Interviewer: The surface this nanobody covers is a patchwork of strands, loops and a bit of helix on Ves, the various environmental stresses-induced protein from Burkholderiaceae.

The target sequence: MSAVDVRLIASVPEEPWRNGGGVTRTLATGSGQWRISLAEIERDGPYSRFEAFSRTSLVLRGGGVTLRDRNAVVQLKPFEAVEYDGDIAWNAFLVEGPVTALNVMSVRGRYRTRVRTITDSIDVRPSCMTVVVVVALDGGCTFYEPGTHLAGSVEPGQMVVVNDVTRPLRLAPMVTPPATRAQGKLAVLVTIEPSGVRIND

The starting binder: EVQLVESGGGQVETGGSLRLSCQASGSTFSRYTMAWFRQRPGKEREFVATITSISGSTTYGSSVKGRFTISRDNAKSTVYLQMNSLKPEDTAVYYCYAYRVVDNSWGQGTQVTVSS

The predicted pose of the binder on its target:
């Protein structure tokens, strides 16, 4: 059965980074194995390492971030989700001014994480028990699970976590005046799905 | 970028009422969750109330629930805080806050003083 948790992002404390280069709001966590956060990145500087974690980032505001290591470069462009190694001590370089980024971290090999923006209605169809997170952008989003009649909405400034999703979950624009439909992005959709890979030897 | 200006602060006796206003400019007001926070002397800034942009759903801090009412007028780009049954503990600088995922802003604050 699905469990629902609608939250006000503004009520989540900002945690300053030790190096002073930004702040993070931790939006959701699960079992010590995954975390979703929203970062305001104000200056170039090092990223923290997270041993044995994979990291997926989606830049929501700003010109993007170039991540560098001795042997690798990762380019985080606006609105392009990128998965990369969380275990590397990346140095971050802002392409053009401050950045807002959504980050998802999960234990490597245990989860398949997908992050994308949505612009219209979509059915989320899990293959197994899935965590679905919706972060409202412009215009707001309704969610509905027909099999259980679970229903609700997230508005700009809110997010929802729907745990244990095993049935299709419908996401749709909230009813708004036609003039506001031209705003583009409805929400960020995050799915965190067990990979089916056993972790035990 | 949204800019916020609070008004309506002042001095009031215990048990009295006061209405704060916050005028927004510079961006589309109807896309923001609006909130009031306060900072009491010697304390960290604390949550008072929020109101969502589309449905107008509200949430209150436990110390003000039942006494304070947040409302908004999107046509006037204004959020209000009606404060009733005021107590000396409500003495603080009150801050208007506008939030959406890619943008946020604080007002400069307005002083509310509740005398015994």
């Amino acid at each position: 059965m699905s469990a629902v948790d609608v939250r006000l992002i503004a009520s989540v404390p900002e945690e300053p980074w030790r190096n002073g280069g930004g702040v993070t709001r931790t939006l959701a966590t699960g079992s010590g194995q995954w975390r979703i956060s929203l970062a305001e990145i104000e200056r170039d500087g090092p990223y923290s390492r997270f041993e044995a974690f994979s990291r997926t980032s989606l830049v929501l505001r700003g010109g993007g971030v170039t991540l560098r290591d001795r042997n690798a470069v990762v380019q985080l462009k606006p609105f392009e989700a990128v998965e990369y190694d969380g275990d590397i001590a990346w140095n971050a370089f802002l392409v053009e001014g401050p950045v807002t980024a959504l980050n998802v971290m999960s234990v490597r090999g245990r989860y398949r994480t997908r992050v994308r923006t949505i612009t219209d209605s979509i059915d989320v169809r899990p293959s197994c028990m899935t965590v679905v997170v919706v972060v409202a952008l412009d215009g707001g989003c309704t969610f509905y699970e027909p099999g259980t009649h679970l229903a609700g909405s997230v508005e700009p400034g809110q997010m929802v976590v729907v745990n244990d999703v095993t049935r299709p979950l419908r996401l749709a624009p909230m009813v708004t005046p036609p003039a506001t439909r031209a705003q583009g992005k409805l929400a960020v959709l995050v799915t965190i799905e067990p990979s089916g890979v056993r972790i035990n030897d | 970028e949204v800019q916020l200006v609070e008004s309506g602060g002042g001095q009031v006796e215990t048990g009295g009422s006061l209405r704060l206003s916050c005028q927004a400019s510079g961006s589309t007001f109807s896309r923001y969750t609006m909130a009031w926070f306060r900072q009491r002397p010697g304390k960290e800034r604390e949550f008072v109330a929020t109101i969502t942009s589309i449905s107008g759903s509200t949430t209150y801090g436990s110390s003000v629930k039942g006494r304070f009412t947040i409302s908004r007028d999107n046509a006037k780009s204004t959020v209000y805080l009606q404060m009733n049954s005021l107590k000396p503990e409500d003495t603080a600088v009150y801050y208007c806050y506008a939030y959406r995922v890619v943008d946020n802003s604080w007002g400069q604050g307005t002083q509310v003083t509740v005398s015994s």

How do they meet?

Designer: Of the binder's three recognition loops, CDR1 reaches target Pro156, CDR2 hydrogen-bonds to target Glu155, and CDR3 covers several target leucines. All binding effects and structures here are predicted by computation, not measured. Each trial mutates the best design so far, the parent.

Interviewer: What does Y97K do in CDR3?

Designer: It is expected to hurt badly. Binder Tyr97 rests against target Ala10 and hydrogen-bonds to target Arg25, whereas the lysine variant cannot be placed reliably. A positive charge beside that arginine may be repelled.

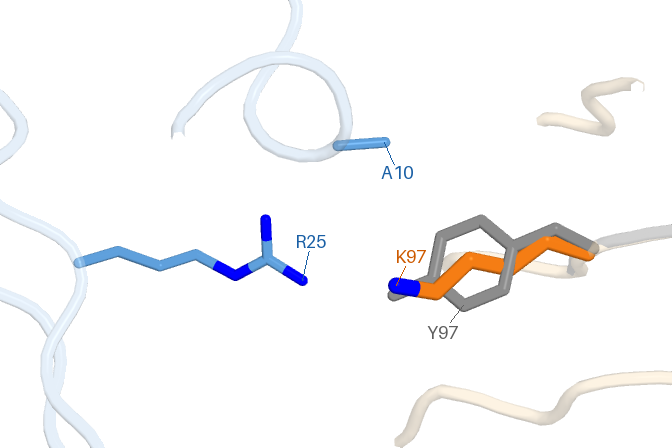
Y97K is overlaid on the parent's pose near target Ala10 and Arg25, with the old side chain gray, the new one orange and target residues blue. Dashes in these pictures mark polar contacts in a single prediction; a bond that most other predictions lack is treated as absent in the text.

Interviewer: And T50Y in CDR2?

Designer: The modelled interface improves, making this the parent. Tyrosine keeps threonine's contact with target Leu8 and adds a hydrogen bond to target Gln158, plausibly through its longer reach. Binder Thr33 also meets that leucine, though binder Tyr97 loses its hydrogen bond.

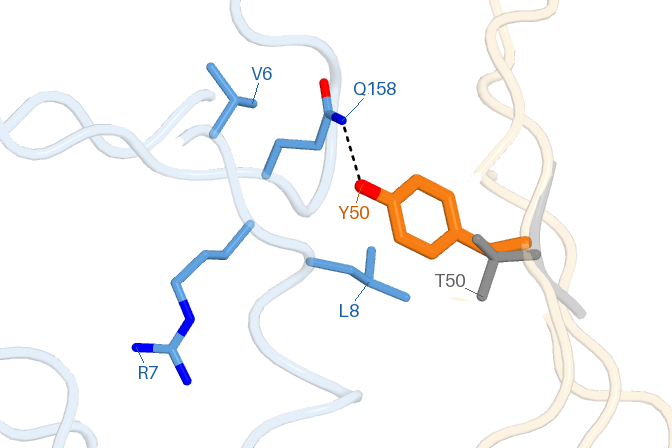
T50Y is shown with target Leu8 and Gln158.

Interviewer: What about R31I in CDR1?

Designer: The prediction is essentially level, so the parent stays. Arginine only grazes target Pro156, and isoleucine only grazes that residue and target Asp138, so neither appears to contribute much.

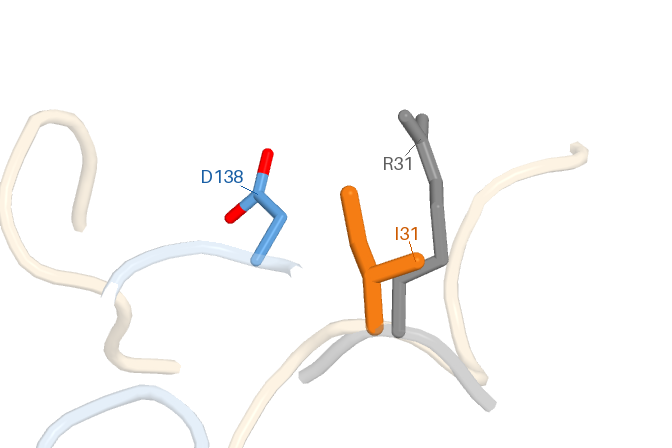
R31I is shown beside target Asp138.

Interviewer: How does Y50F+D103P fare?

Designer: It comes out far behind in the prediction. Without the hydroxyl, binder Phe50 cannot bond to target Gln158, and binder Arg100 loses its salt bridge to target Asp138. Binder position 103 has no stable contact either way, but proline might distort CDR3.

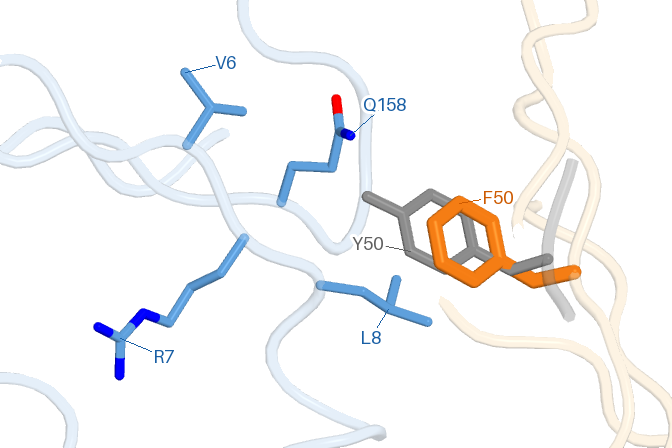
Y50F appears with target Leu8 and Gln158.

Interviewer: And Y50I+S57Y, both in CDR2?

Designer: The modelled interface deteriorates sharply, leaving no dependable pose. Isoleucine cannot supply the bond to target Gln158, and a bulky ring replaces a serine that just brushes target Glu155. Either mutation could be responsible.

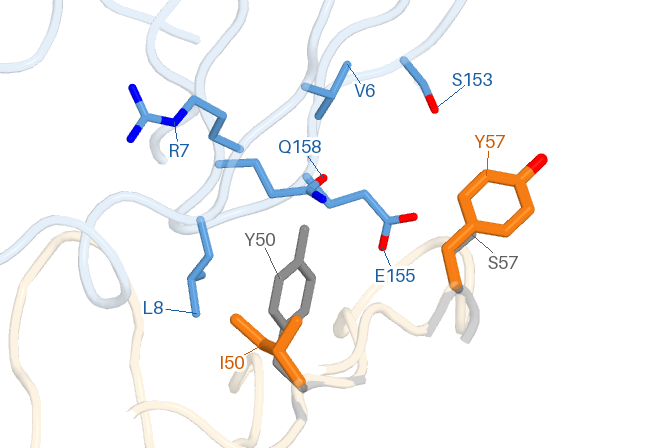
Y50I+S57Y is overlaid on the parent's pose near target Leu8, Glu155 and Gln158.

Interviewer: What happens with R31I+T33V?

Designer: This pair is expected to help and becomes the parent. Binder Ile31 now lies against target Asp138. Binder Val33 keeps target Leu8 but gives up threonine's hydrogen bond to the backbone of target Pro156, while binder Val102 gains target Thr100. Since R31I alone is neutral, the gain presumably needs the nonpolar valine, alone or in combination.

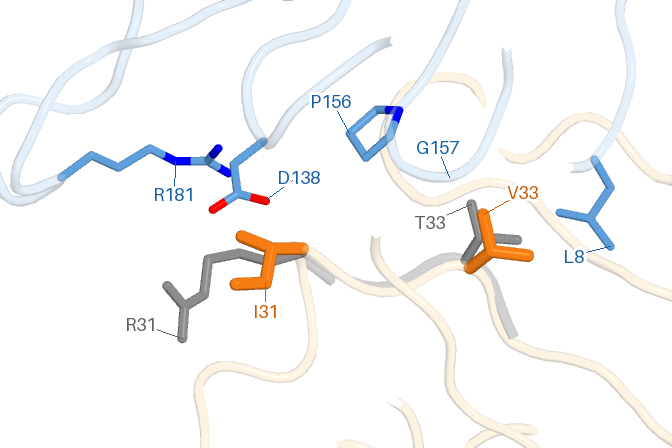
R31I+T33V is shown with target Leu8, Asp138 and Pro156.

Interviewer: Where does I31H+I54T land?

Designer: Behind the parent in the prediction. Histidine still touches target Asp138. In CDR2, threonine keeps the backbone hydrogen bond to target Glu155 but loses isoleucine's contact with target Pro156, and binder Val102 leaves target Thr100. Reduced nonpolar packing may be the cost.

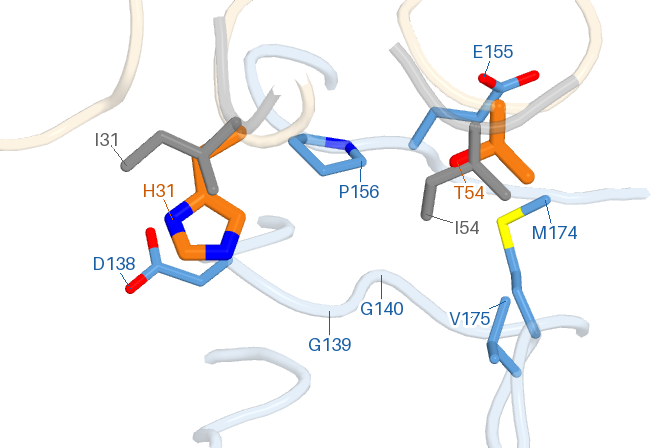
I31H+I54T appears with target Asp138, Glu155, Pro156 and Met174.

Interviewer: And S57Y+V102I?

Designer: It is expected to hurt. The tyrosine finds no lasting partner. Binder Ile102 keeps target Leu60 and Arg61 but loses target Thr100, and binder Tyr97 slips off target Ala10. The added bulk seems to buy nothing.

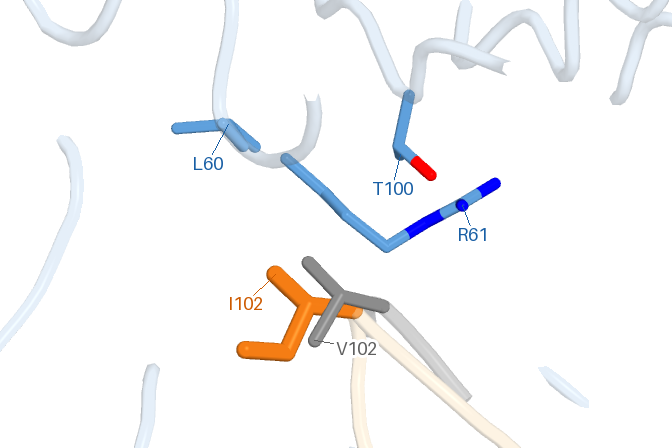
V102I is shown with target Leu60, Arg61 and Thr100.

Interviewer: What of Y50H+Y99F?

Designer: The prediction hardly moves, and the parent stands. Binder Phe99 covers target Ile9, Ala10 and Gly157 as tyrosine does, suggesting the hydroxyl is dispensable. Histidine keeps target Leu8 without bonding to target Gln158, so that bond looks optional too.

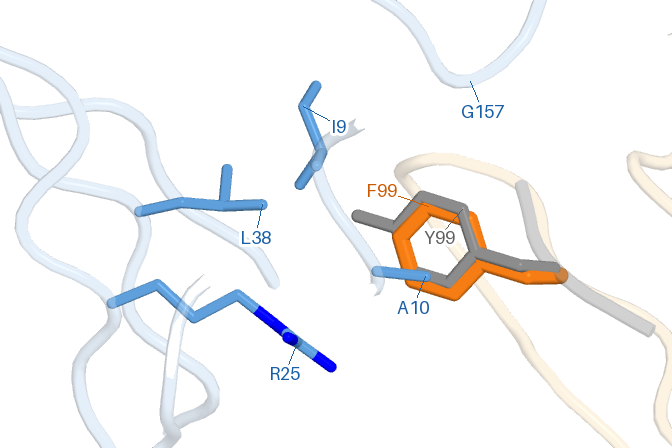
Y99F appears with target Ile9, Ala10 and Gly157.

Interviewer: How about Y50F+T52I?

Designer: It is expected to hurt greatly, and no trustworthy pose emerges. In the parent, the hydroxyls of binder Tyr50 and Thr52 bond to target Gln158 and Glu155, respectively. Both are removed, possibly leaving the charged glutamate against a greasy side chain.

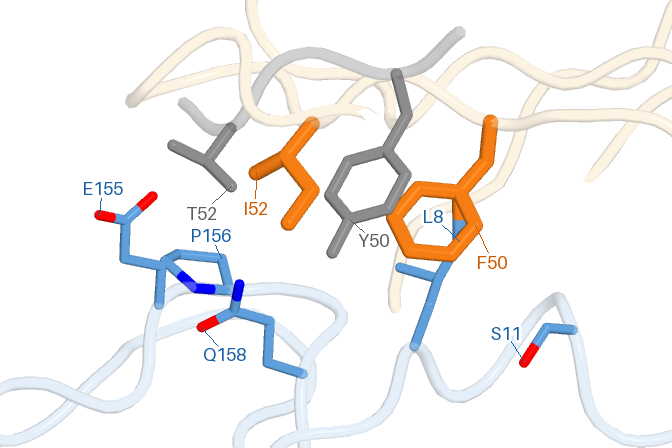
Y50F+T52I is shown with target Leu8, Glu155 and Gln158.

Interviewer: And G56K+R100N?

Designer: That falls far behind in the prediction, with its placement uncertain. Asparagine cannot form arginine's salt bridge to target Asp138. Binder Gly56 only skims target Glu155, but its flexibility may matter to the CDR2 turn.

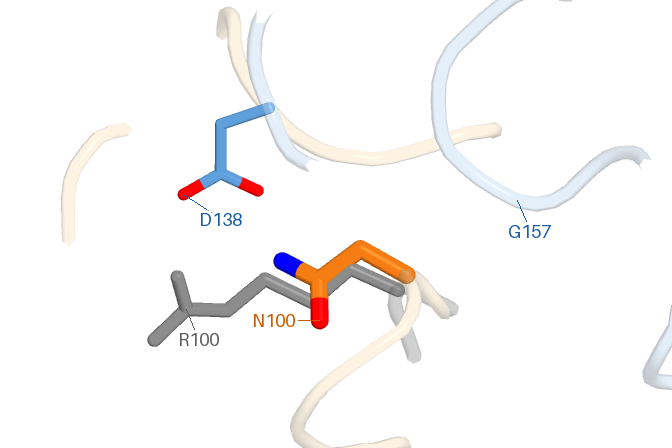
R100N is overlaid on the parent's pose near target Asp138 and Gly157.

Interviewer: What does T52R+I54L do?

Designer: The modelled interface deteriorates severely, with no reliable pose to inspect. Both original residues hydrogen-bond to target Glu155. Arginine offers a complementary charge but may be too long, and leucine's different branching may fit less well against target Pro156.

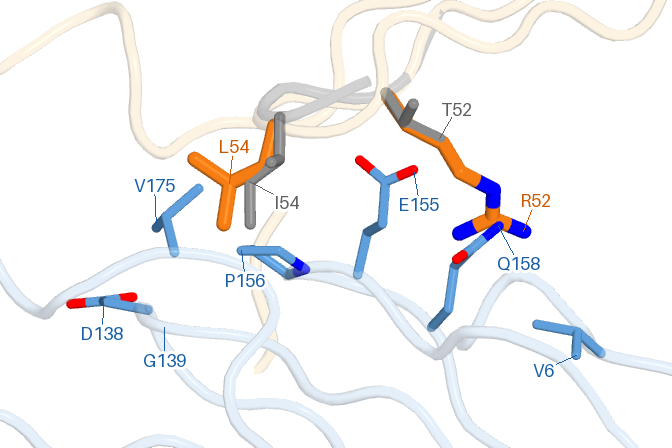
T52R+I54L is overlaid on the parent's pose near target Glu155 and Pro156.

Interviewer: And I54R+R100L?

Designer: It comes out behind in the prediction. Binder Arg54 keeps isoleucine's contacts and adds hydrogen bonds to the backbone of target Asp138 and Gly139. However, binder Leu100 trades the salt bridge for contact with target Pro156, and binder Val102 loses target Arg61 and Thr100. The CDR3 losses apparently outweigh the new bonds.

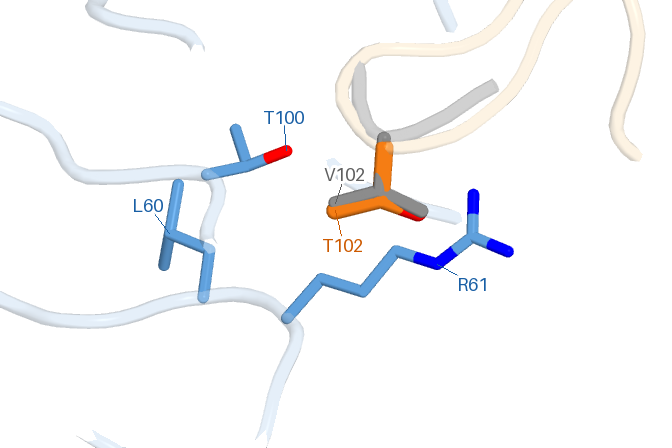
V102T is shown with target Leu60, Arg61 and Thr100.

Interviewer: Step back to the trial just before I54R+R100L, made on the same parent. How does Y50T+V102T compare?

Designer: It is about even in the prediction, so neither pair is carried forward. Binder Thr102, shaped much like valine, retains target Leu60, Arg61 and Thr100. Binder Thr50 keeps target Leu8 without the bond to target Gln158, and binder Val33 gains target Gly157. Tyrosine's earlier advantage may depend on its neighbours.

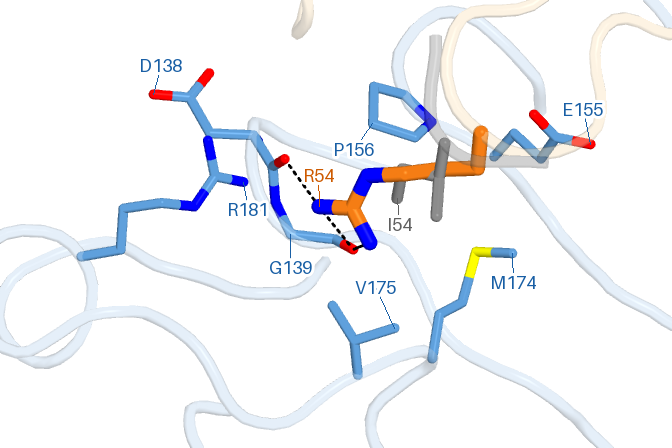
I54R appears with target Asp138, Gly139 and Glu155.

Interviewer: What comes of S53A+R100H?

Designer: It comes out ahead in the prediction and becomes the parent. In CDR2, alanine settles against target Pro156, which serine only brushes. Histidine replaces the salt bridge with a hydrogen bond to target Asp138, bonds to the backbone of target Leu137, and leans on that residue and target Arg181. Binder Thr28 gains target Pro178 and Thr180, and binder Val102 reaches target Arg181, although binder Thr52 and Tyr97 lose some packing. Removing a positive charge may let this target loop approach, but neither mutation is tested alone.

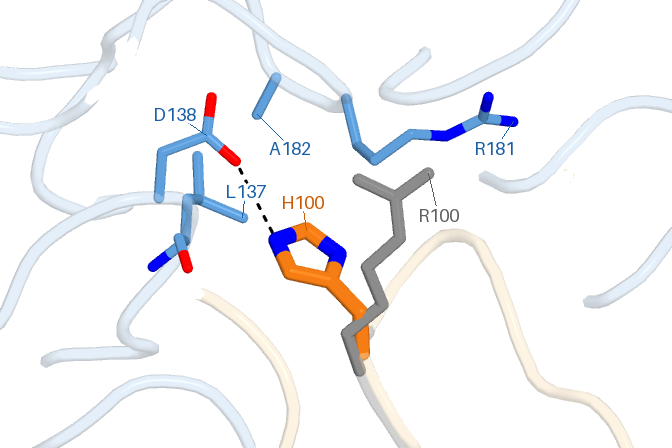
R100H is shown with target Leu137, Asp138 and Arg181.

Interviewer: And V33F+T52N?

Designer: It is expected to hurt badly, and the binder finds no convincing placement. Phenylalanine may crowd target Leu8 where valine fits, while asparagine may not reproduce threonine's bond to target Glu155.

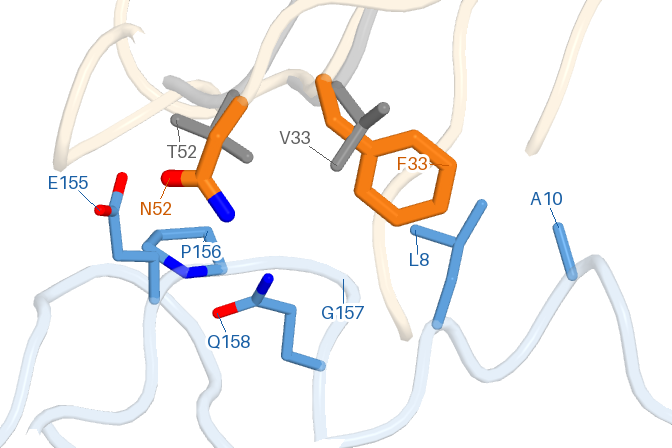
V33F+T52N is overlaid on the parent's pose near target Leu8 and Glu155.

Interviewer: What about I31Q?

Designer: The modelled interface deteriorates drastically. In this parent, binder Ile31 nestles among target Asp138, Pro178, Thr180 and Arg181. The variant's pose is unreliable, but polar, flexible glutamine probably suits this now enclosed position poorly.

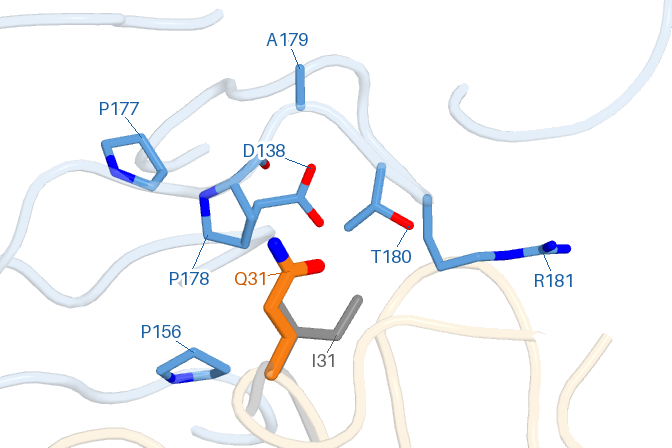
I31Q is overlaid on the parent's pose near target Asp138, Pro178, Thr180 and Arg181.

Interviewer: And S30A+D103L?

Designer: It lands far behind in the prediction, and the pose shifts. Leucine loses aspartate's salt bridge to target Arg181, and binder Ile31 and Val102 lose that arginine too. In CDR1, alanine gives up only a glancing contact with target Pro178, so the lost charge is the likelier cause, though unproven.

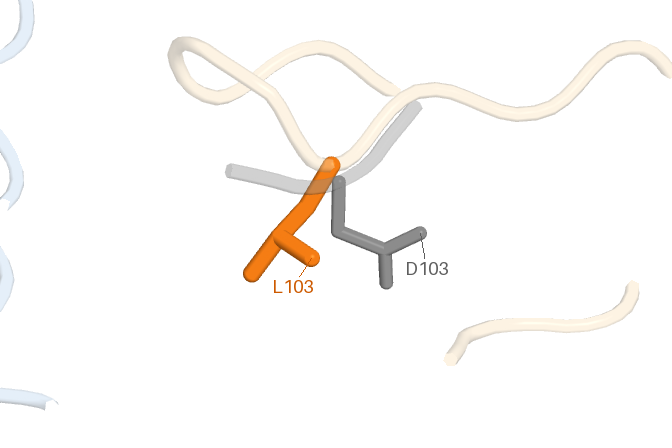
D103L is shown with the parent laid onto the new pose and no target residue close enough to draw.

Interviewer: Which design is best overall?

Designer: The one carrying R31I+T33V+T50Y+S53A+R100H, which comes out far ahead of the start in the prediction and has a confidently modelled interface.

Its sequence: EVQLVESGGGQVETGGSLRLSCQASGSTFSIYVMAWFRQRPGKEREFVAYITAISGSTTYGSSVKGRFTISRDNAKSTVYLQMNSLKPEDTAVYYCYAYHVVDNSWGQGTQVTVSS

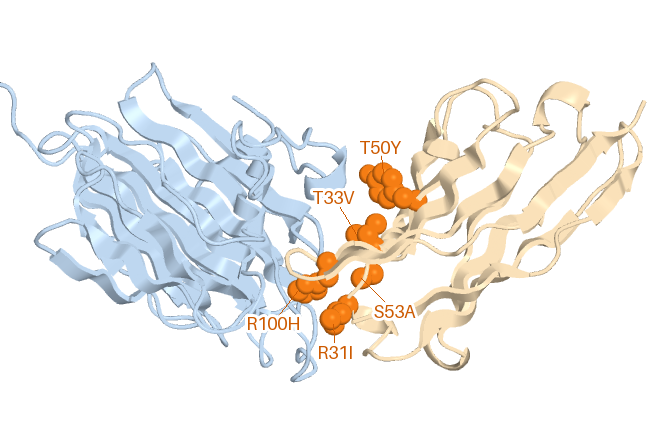
The final complex shows the target in pale blue, the binder in pale orange and the mutated side chains as orange spheres.

Interviewer: So what does this target want from a binder?

Designer: The predictions favor polar anchors amid compact nonpolar packing. Binder Thr52, Ser55 and the backbone of Ile54 hydrogen-bond to target Glu155. Binder His100 engages target Leu137 and Asp138, and acidic binder Asp103 pairs with target Arg181.

Around these, they favor binder Ile31 by target Pro178, binder Val33 and Tyr50 on target Leu8, and binder Ala53 and Ile54 on target Pro156. CDR3 supplies an aromatic ring at 99 and valine-sized residues at 101 and 102, and binder position 50 tolerates some variety.

They argue against lysine at binder 97 and glutamine at 31. Less certainly, because the evidence comes from paired mutations, they disfavor extra bulk at 33 or 102, tyrosine at 57, and replacing binder Thr52, Ile54 or Asp103.